# Mutating a minibinder against a Pseudomonas carrier domain-containing protein

The target is a carrier domain-containing protein from Pseudomonas, possibly a single domain of it.

Target sequence: MEDTVLKLIEEAMEAGEGTLSKEQSLDWDSIAVLTFMSLANERLDKNLSANRLNACKSVDDVIGLVTES

Starting binder sequence: NSATLRLKLIRAVKKILDIYIKQLRKKVKENPEEVDVDEIVEEALEEIDKLLPYSNPKFVDMAKEVAKLIIEQAYEKAIKAQ

The predicted pose of the binder on its target:
């Protein structure tokens, strides 16, 4: 699951595959957040909160959010 | 294909947000005491609702959630800069 979420973050930010790490601080704009929400819903069947995603500061924070639901 | 449609819809949301954020910044600069953030948010959400015939309701709900958050944050920044 963690590697799957990491790859979705990379896709949403249009980062190259394997360019992000779990500990990396996350600096993404609202369009990347919306893209990630759409991907998570389509591929993982997760309904994530934009407010909580926007509050995430690292890739690990996002992974935790996805796995708690 | 769904990837192409997702890109078009996200671009449409971005365009809507850019318009309303620009309007918000102008209103704050001109008359900060008369700015009604809730009205600006409502108008942006109505524009996003027009995407319903071309999208699924879940995407529209997600886009509206993001739009509200971003417009409210833009307001806070603009007020602070005054």
């Amino acid at each position: 699951m963690e590697d799957t979420v990491l790859k979705l973050i990379e896709e949403a930010m249009e980062a190259g595959e394997g360019t992000l790490s779990k500990e990396q601080s996350l600096d993404w704009d609202s369009i990347a957040v919306l893209t990630f929400m759409s991907l998570a819903n389509e591929r993982l069947d997760k309904n994530l909160s934009a407010n909580r995603l926007n509050a995430c500061k690292s890739v690990d924070d996002v992974i935790g959010l996805v796995t708690e639901s | 294909n769904s990837a192409t449609l997702r890109l078009k819809l996200i671009r449409a949301v971005k365009k809507i947000l850019d318009i309303y954020i620009k309007q918000l910044r102008k209103k704050v600069k001109e008359n900060p005491e008369e700015v009604d953030v809730d009205e600006i948010v409502e108008e942006a959400l109505e524009e996003i609702d027009k995407l319903l015939p071309y999208s699924n309701p879940k995407f529209v709900d997600m886009a509206k959630e993001v739009a509200k958050l971003i417009i409210e944050q833009a307001y806070e920044k603009a007020i602070k800069a005054q």

All structures and outcomes described here are computed predictions, and none has been measured.

## Trial 1: R6N and A63V

In the starting binder, R6 on helix 1 forms a salt bridge with target E42 and lies against target L39, near the like-charged R43. Binder A63 on helix 3 touches target L34. Together, R6N and A63V are predicted to weaken binding greatly, leaving no reliable model of the complex. Asparagine lacks arginine's charge and reach, and valine may crowd L34, so either could be responsible.

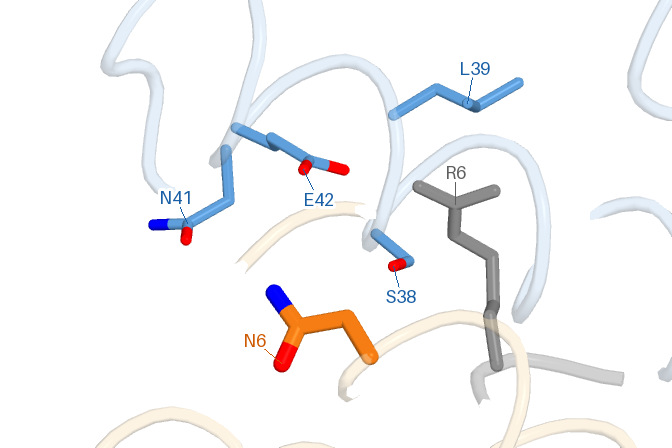
R6N near target S38, L39, N41 and E42, with the old side chain gray, the new one orange and target residues blue. Throughout, dashed lines are the polar contacts of just the one model drawn; the discussion ignores those that don't recur across predictions.

## Trial 2: I10H and M62Q

Binder I10 on helix 1 rests against target T35, while binder M62 on helix 3 lies across target M37, S38 and N41. The predicted effect of I10H with M62Q is strongly negative, and the binder's placement becomes uncertain. Both mutations make a nonpolar contact more polar, which probably makes it costlier to bury.

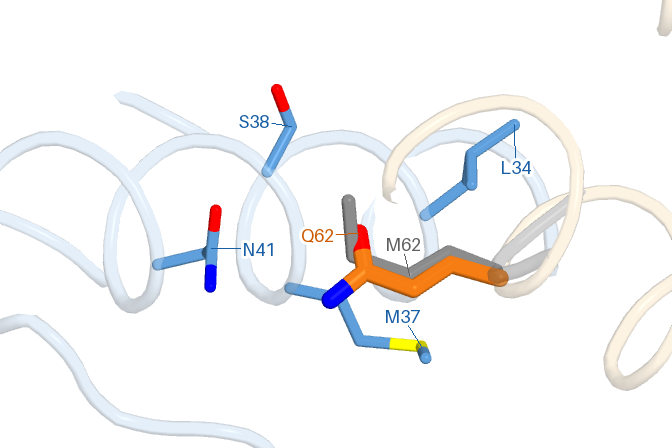
M62Q, overlaid on the earlier design's pose, with target L34, M37, S38 and N41.

## Trial 3: E65P

Binder E65 on helix 3 touches target A50 and hydrogen-bonds to its backbone. Proline here is expected to hurt badly, and no dependable bound arrangement emerges. Its side chain cannot make that hydrogen bond, and it may also distort the helix that supplies most of the interface.

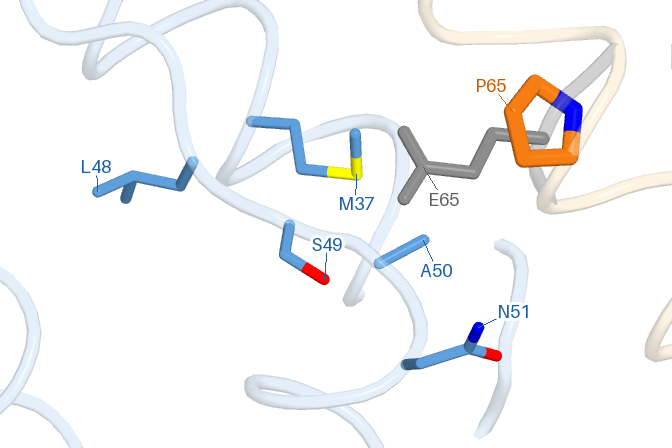
E65P beside target M37, L48, S49, A50 and N51.

## Trial 4: I10H and E65D

This pair replaces the binder isoleucine that meets target T35 and shortens the glutamate that reaches target A50. It is predicted to weaken binding sharply, with no convincing docked structure. I10H is shared with trial 2, which casts suspicion on a polar ring against T35, although neither trial isolates it.

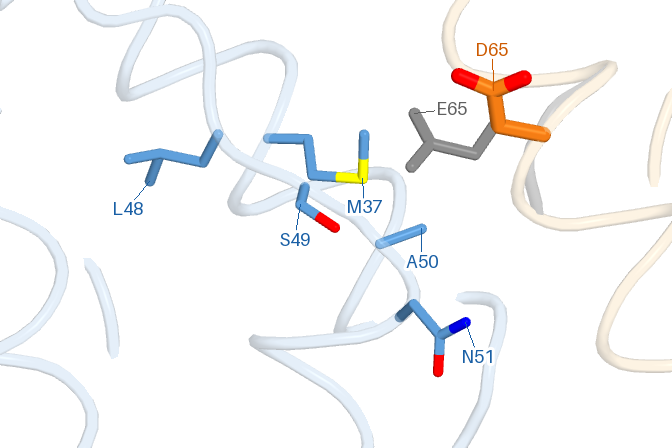
E65D, superimposed on the earlier design's pose, with target M37 and L48 through N51.

## Trial 5: I71V

Binder I71 sits on helix 3 without a lasting target contact, and valine trims it by one carbon. Predicted binding is essentially unchanged. V71 also stays clear of the target, which likely explains the tolerance. The starting design remains the incumbent, the best design so far.

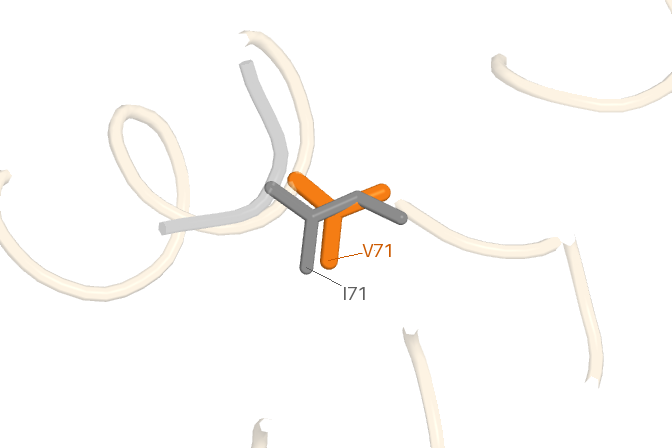
I71V, with no target residue near enough to draw.

## Trial 6: A74T

Binder A74, further along helix 3, also has no regular partner on the target. Threonine is predicted to strengthen binding, and this variant becomes the incumbent. T74 makes no persistent contact itself, but binder F59, already against target L34, now also meets target S38. A small shift in how the helix sits is one possible explanation.

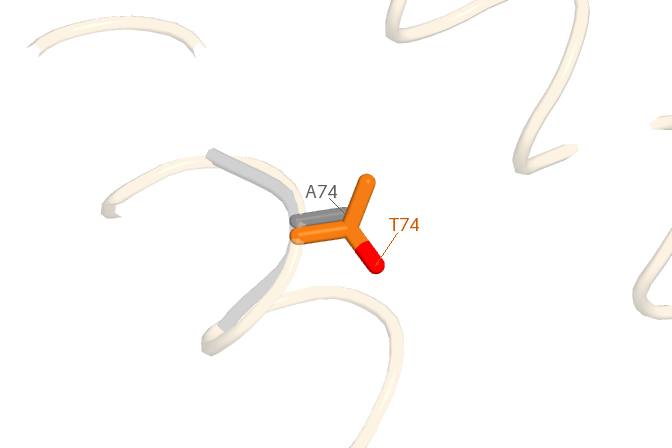
A74T, with no target residue within drawing range.

## Trial 7: K8A and E65D

Binder K8 on helix 1 does not engage the target. In the incumbent, E65 touches target S49 and A50 and hydrogen-bonds to the A50 backbone. The predicted effect of K8A with E65D is negative, so the pair is dropped. D65 keeps both interactions with A50 but loses S49, and binder F59 loses target S38. This thinner packing may explain the decline, but it cannot be assigned to either mutation.

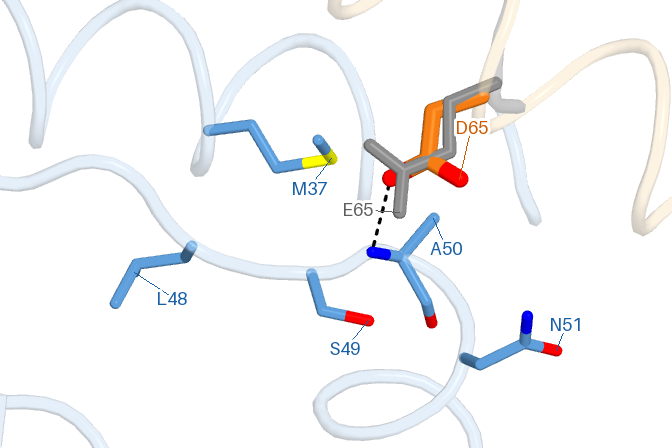
E65D among target M37, L48, S49, A50 and N51.

## Trial 8: L17F and E65D

Here E65D, at the contact with target S49 and A50, is paired with a mutation of binder L17, a helix 1 residue with no consistent target contact. The combination is expected to help, and both mutations enter the incumbent. F17 reaches target S30 and I31, D65 again holds only A50, and binder R6 loses a salt bridge that the previous incumbent makes with target E11. The larger aromatic side chain plausibly adds enough packing to outweigh those losses.

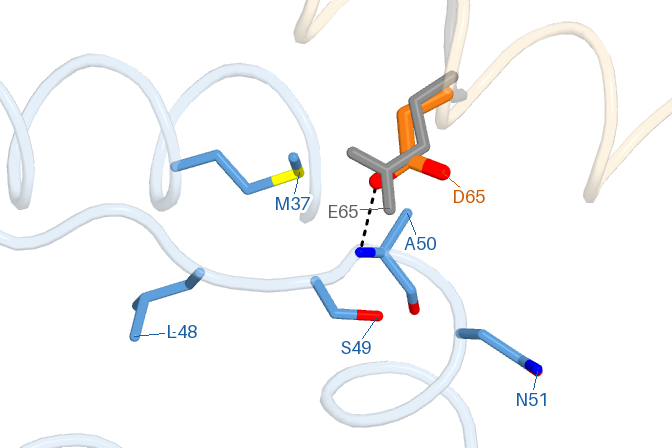
E65D facing target M37 and L48 through N51.

## Trial 9: I70Q

Binder I70 on helix 3 leans on target S30. Changing it to glutamine has a neutral predicted effect, and the incumbent stays. Q70 preserves the contact and adds a hydrogen bond to S30, whose benefit may only repay the cost of removing water from the amide.

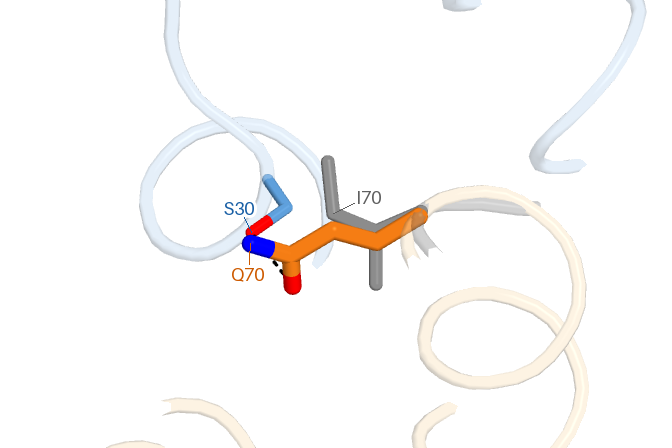
I70Q next to target S30.

## Trial 10: A63I and I70A

These mutations enlarge binder A63, against target L34, and shrink binder I70, against target S30. They are predicted to weaken binding severely, and the complex can no longer be modelled with confidence. Crowding at L34, lost packing at S30, or both could be the cause.

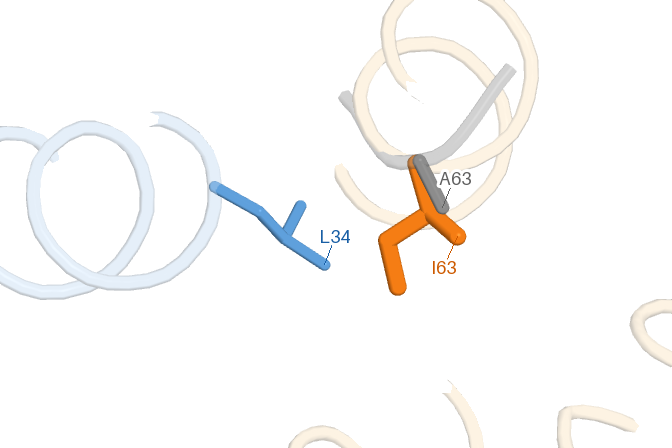
A63I next to target L34.

## Trial 11: A63I

Now only the binder alanine facing target L34 changes, and I70 stays. The predicted effect is again strongly negative, with no trustworthy placement, so A63I alone is enough. The likely reason, which also fits A63V in trial 1, is that L34 needs the space left by a small side chain.

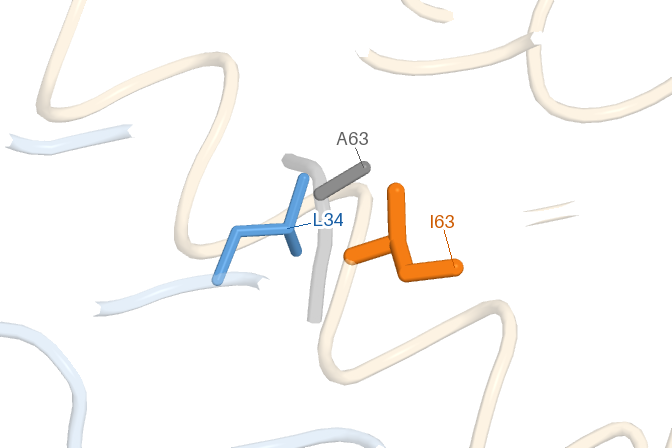
The single mutation A63I, with target L34.

## Trial 12: Y54K and M62I

Binder Y54 on helix 2 has no stable target contact, whereas binder M62 spans target M37, S38 and N41. Y54K with M62I is expected to hurt a great deal, and the binding geometry is left unresolved. Branched isoleucine may fit poorly where flexible methionine lies, though losing the tyrosine could also disturb the binder's fold.

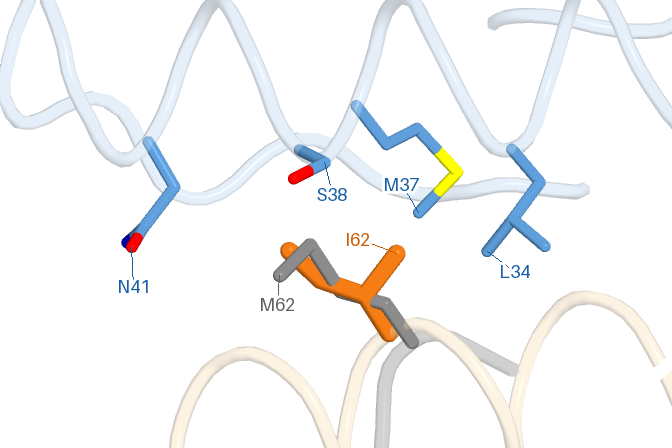
M62I near target L34, M37, S38 and N41.

## Trial 13: A12E and L45H

Neither binder A12 on helix 1 nor L45 on helix 2 maintains contact with the target. Together, A12E and L45H are predicted to strengthen binding, and both join the incumbent. The new side chains also stay off the target, while binder R6 regains its salt bridge with target E11. Any benefit appears indirect, and the contacts do not reveal which mutation supplies it.

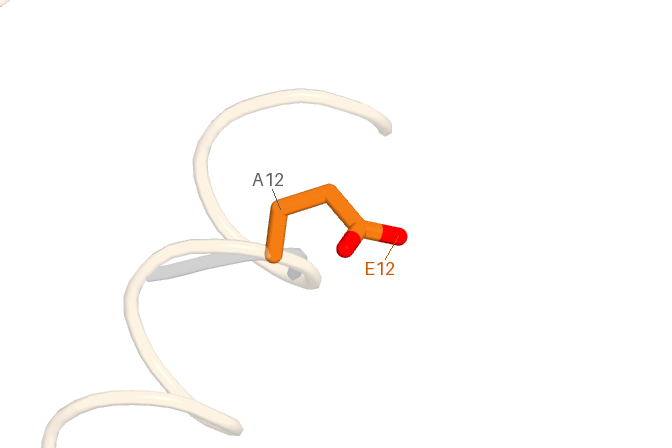
A12E, with no target residue close enough to show.

## Trial 14: R6Q and L69E

Binder R6 now pairs with target E11 and E42 and touches L39. On helix 3, binder L69 covers target A50, N51 and N54. The predicted effect of R6Q with L69E is negative by a wide margin.

Q6 makes only a hydrogen bond to target S38. E69 still touches A50 and N51 and hydrogen-bonds to the latter, but loses N54. Elsewhere, binder F59 loses target S38, while binder F17 picks up target S30, a contact the incumbent no longer has. The new hydrogen bonds probably cannot replace the lost salt bridges and nonpolar packing.

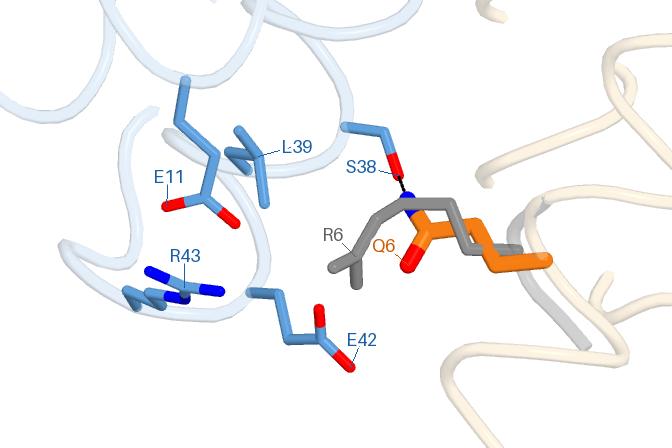
R6Q with target E11, S38, L39, E42 and R43.

## Trial 15: A3K and Q73L

Binder A3, at the start of helix 1, has no settled target contact, and binder Q73 on helix 3 only grazes target N54. A3K with Q73L is expected neither to help nor to hurt, and is not kept. K3 finds no partner and L73 just brushes N54, so both positions seem too peripheral to matter much.

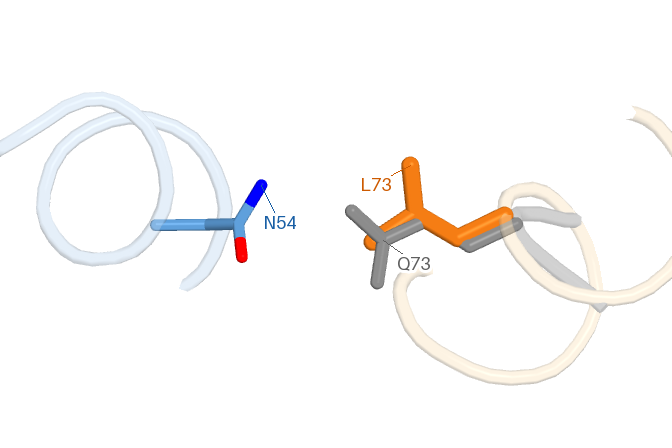
Q73L near target N54.

## Trial 16: K22P and E47D

Binder K22 on helix 1 and E47 on helix 2 both lie outside the interface. With K22P and E47D, predicted binding stays about level, and the incumbent is retained. Neither new residue engages the target. Proline usually strains a helix, but it may be better tolerated here than at position 65 because it replaces no target contact.

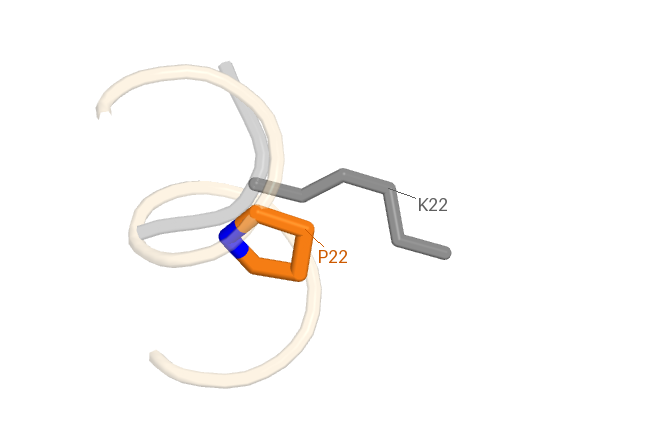
K22P, with no target residue near enough to appear.

## Trial 17: F17L

Binder F17 rests on target I31, and this mutation restores the starting leucine. The reversion is predicted to weaken binding, so phenylalanine stays. L17 makes no sustained target contact, and binder R6 loses its salt bridge with target E11. This trial isolates the predicted benefit of F17, which likely comes from reaching nonpolar surface that leucine misses.

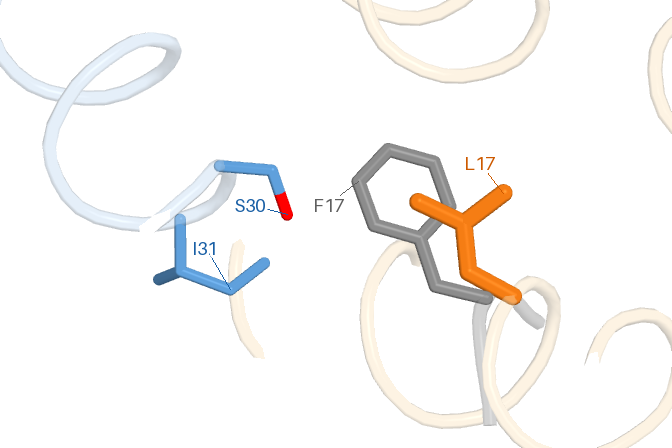
F17L beside target S30 and I31.

## The best design

The incumbent from trial 13 is the best overall. It carries A12E, L17F, L45H, E65D and A74T, has a confidently modelled interface, and is predicted to bind far better than the starting design.

Final binder sequence: NSATLRLKLIREVKKIFDIYIKQLRKKVKENPEEVDVDEIVEEAHEEIDKLLPYSNPKFVDMAKDVAKLIIEQTYEKAIKAQ

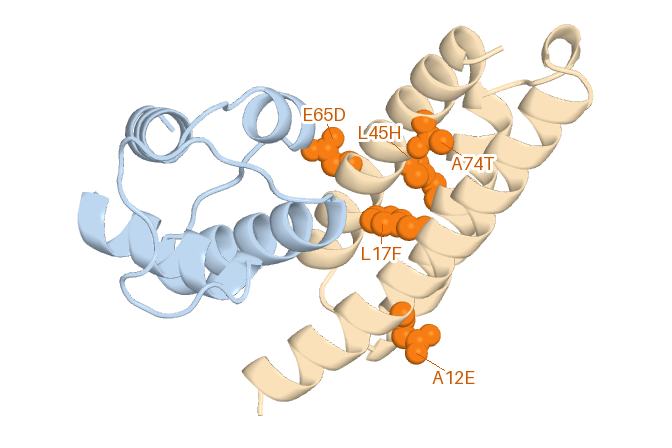
The final complex, with the target pale blue, the binder pale orange and side chains that differ from the start as orange spheres.

## What this target wants from a binder

The predictions favor a largely nonpolar face on binder helices 1 and 3, laid against the target helix running from S30 to R43. Binder V13, F59, A63 and V66 surround target L34, and position 63 does best small. Flexible M62 covers target M37, S38 and N41, binder I10 meets target T35, and binder L69 extends the face to target A50, N51 and N54. At position 17, an aromatic ring is favored over leucine and joins binder K14 against target I31.

Among polar contacts, the favored designs keep arginine at binder position 6 for target E11 and E42, and glutamate or aspartate at 65 for the backbone of target A50. Position 70 accepts isoleucine or glutamine against target S30. Mutations away from the interface can also improve predicted binding, as A74T and the A12E and L45H pair do.

The predictions argue most clearly against bulk at binder position 63 and proline at 65. They also disfavor replacing R6 or M62 and making I10 or L69 polar, although that evidence comes only from paired mutations.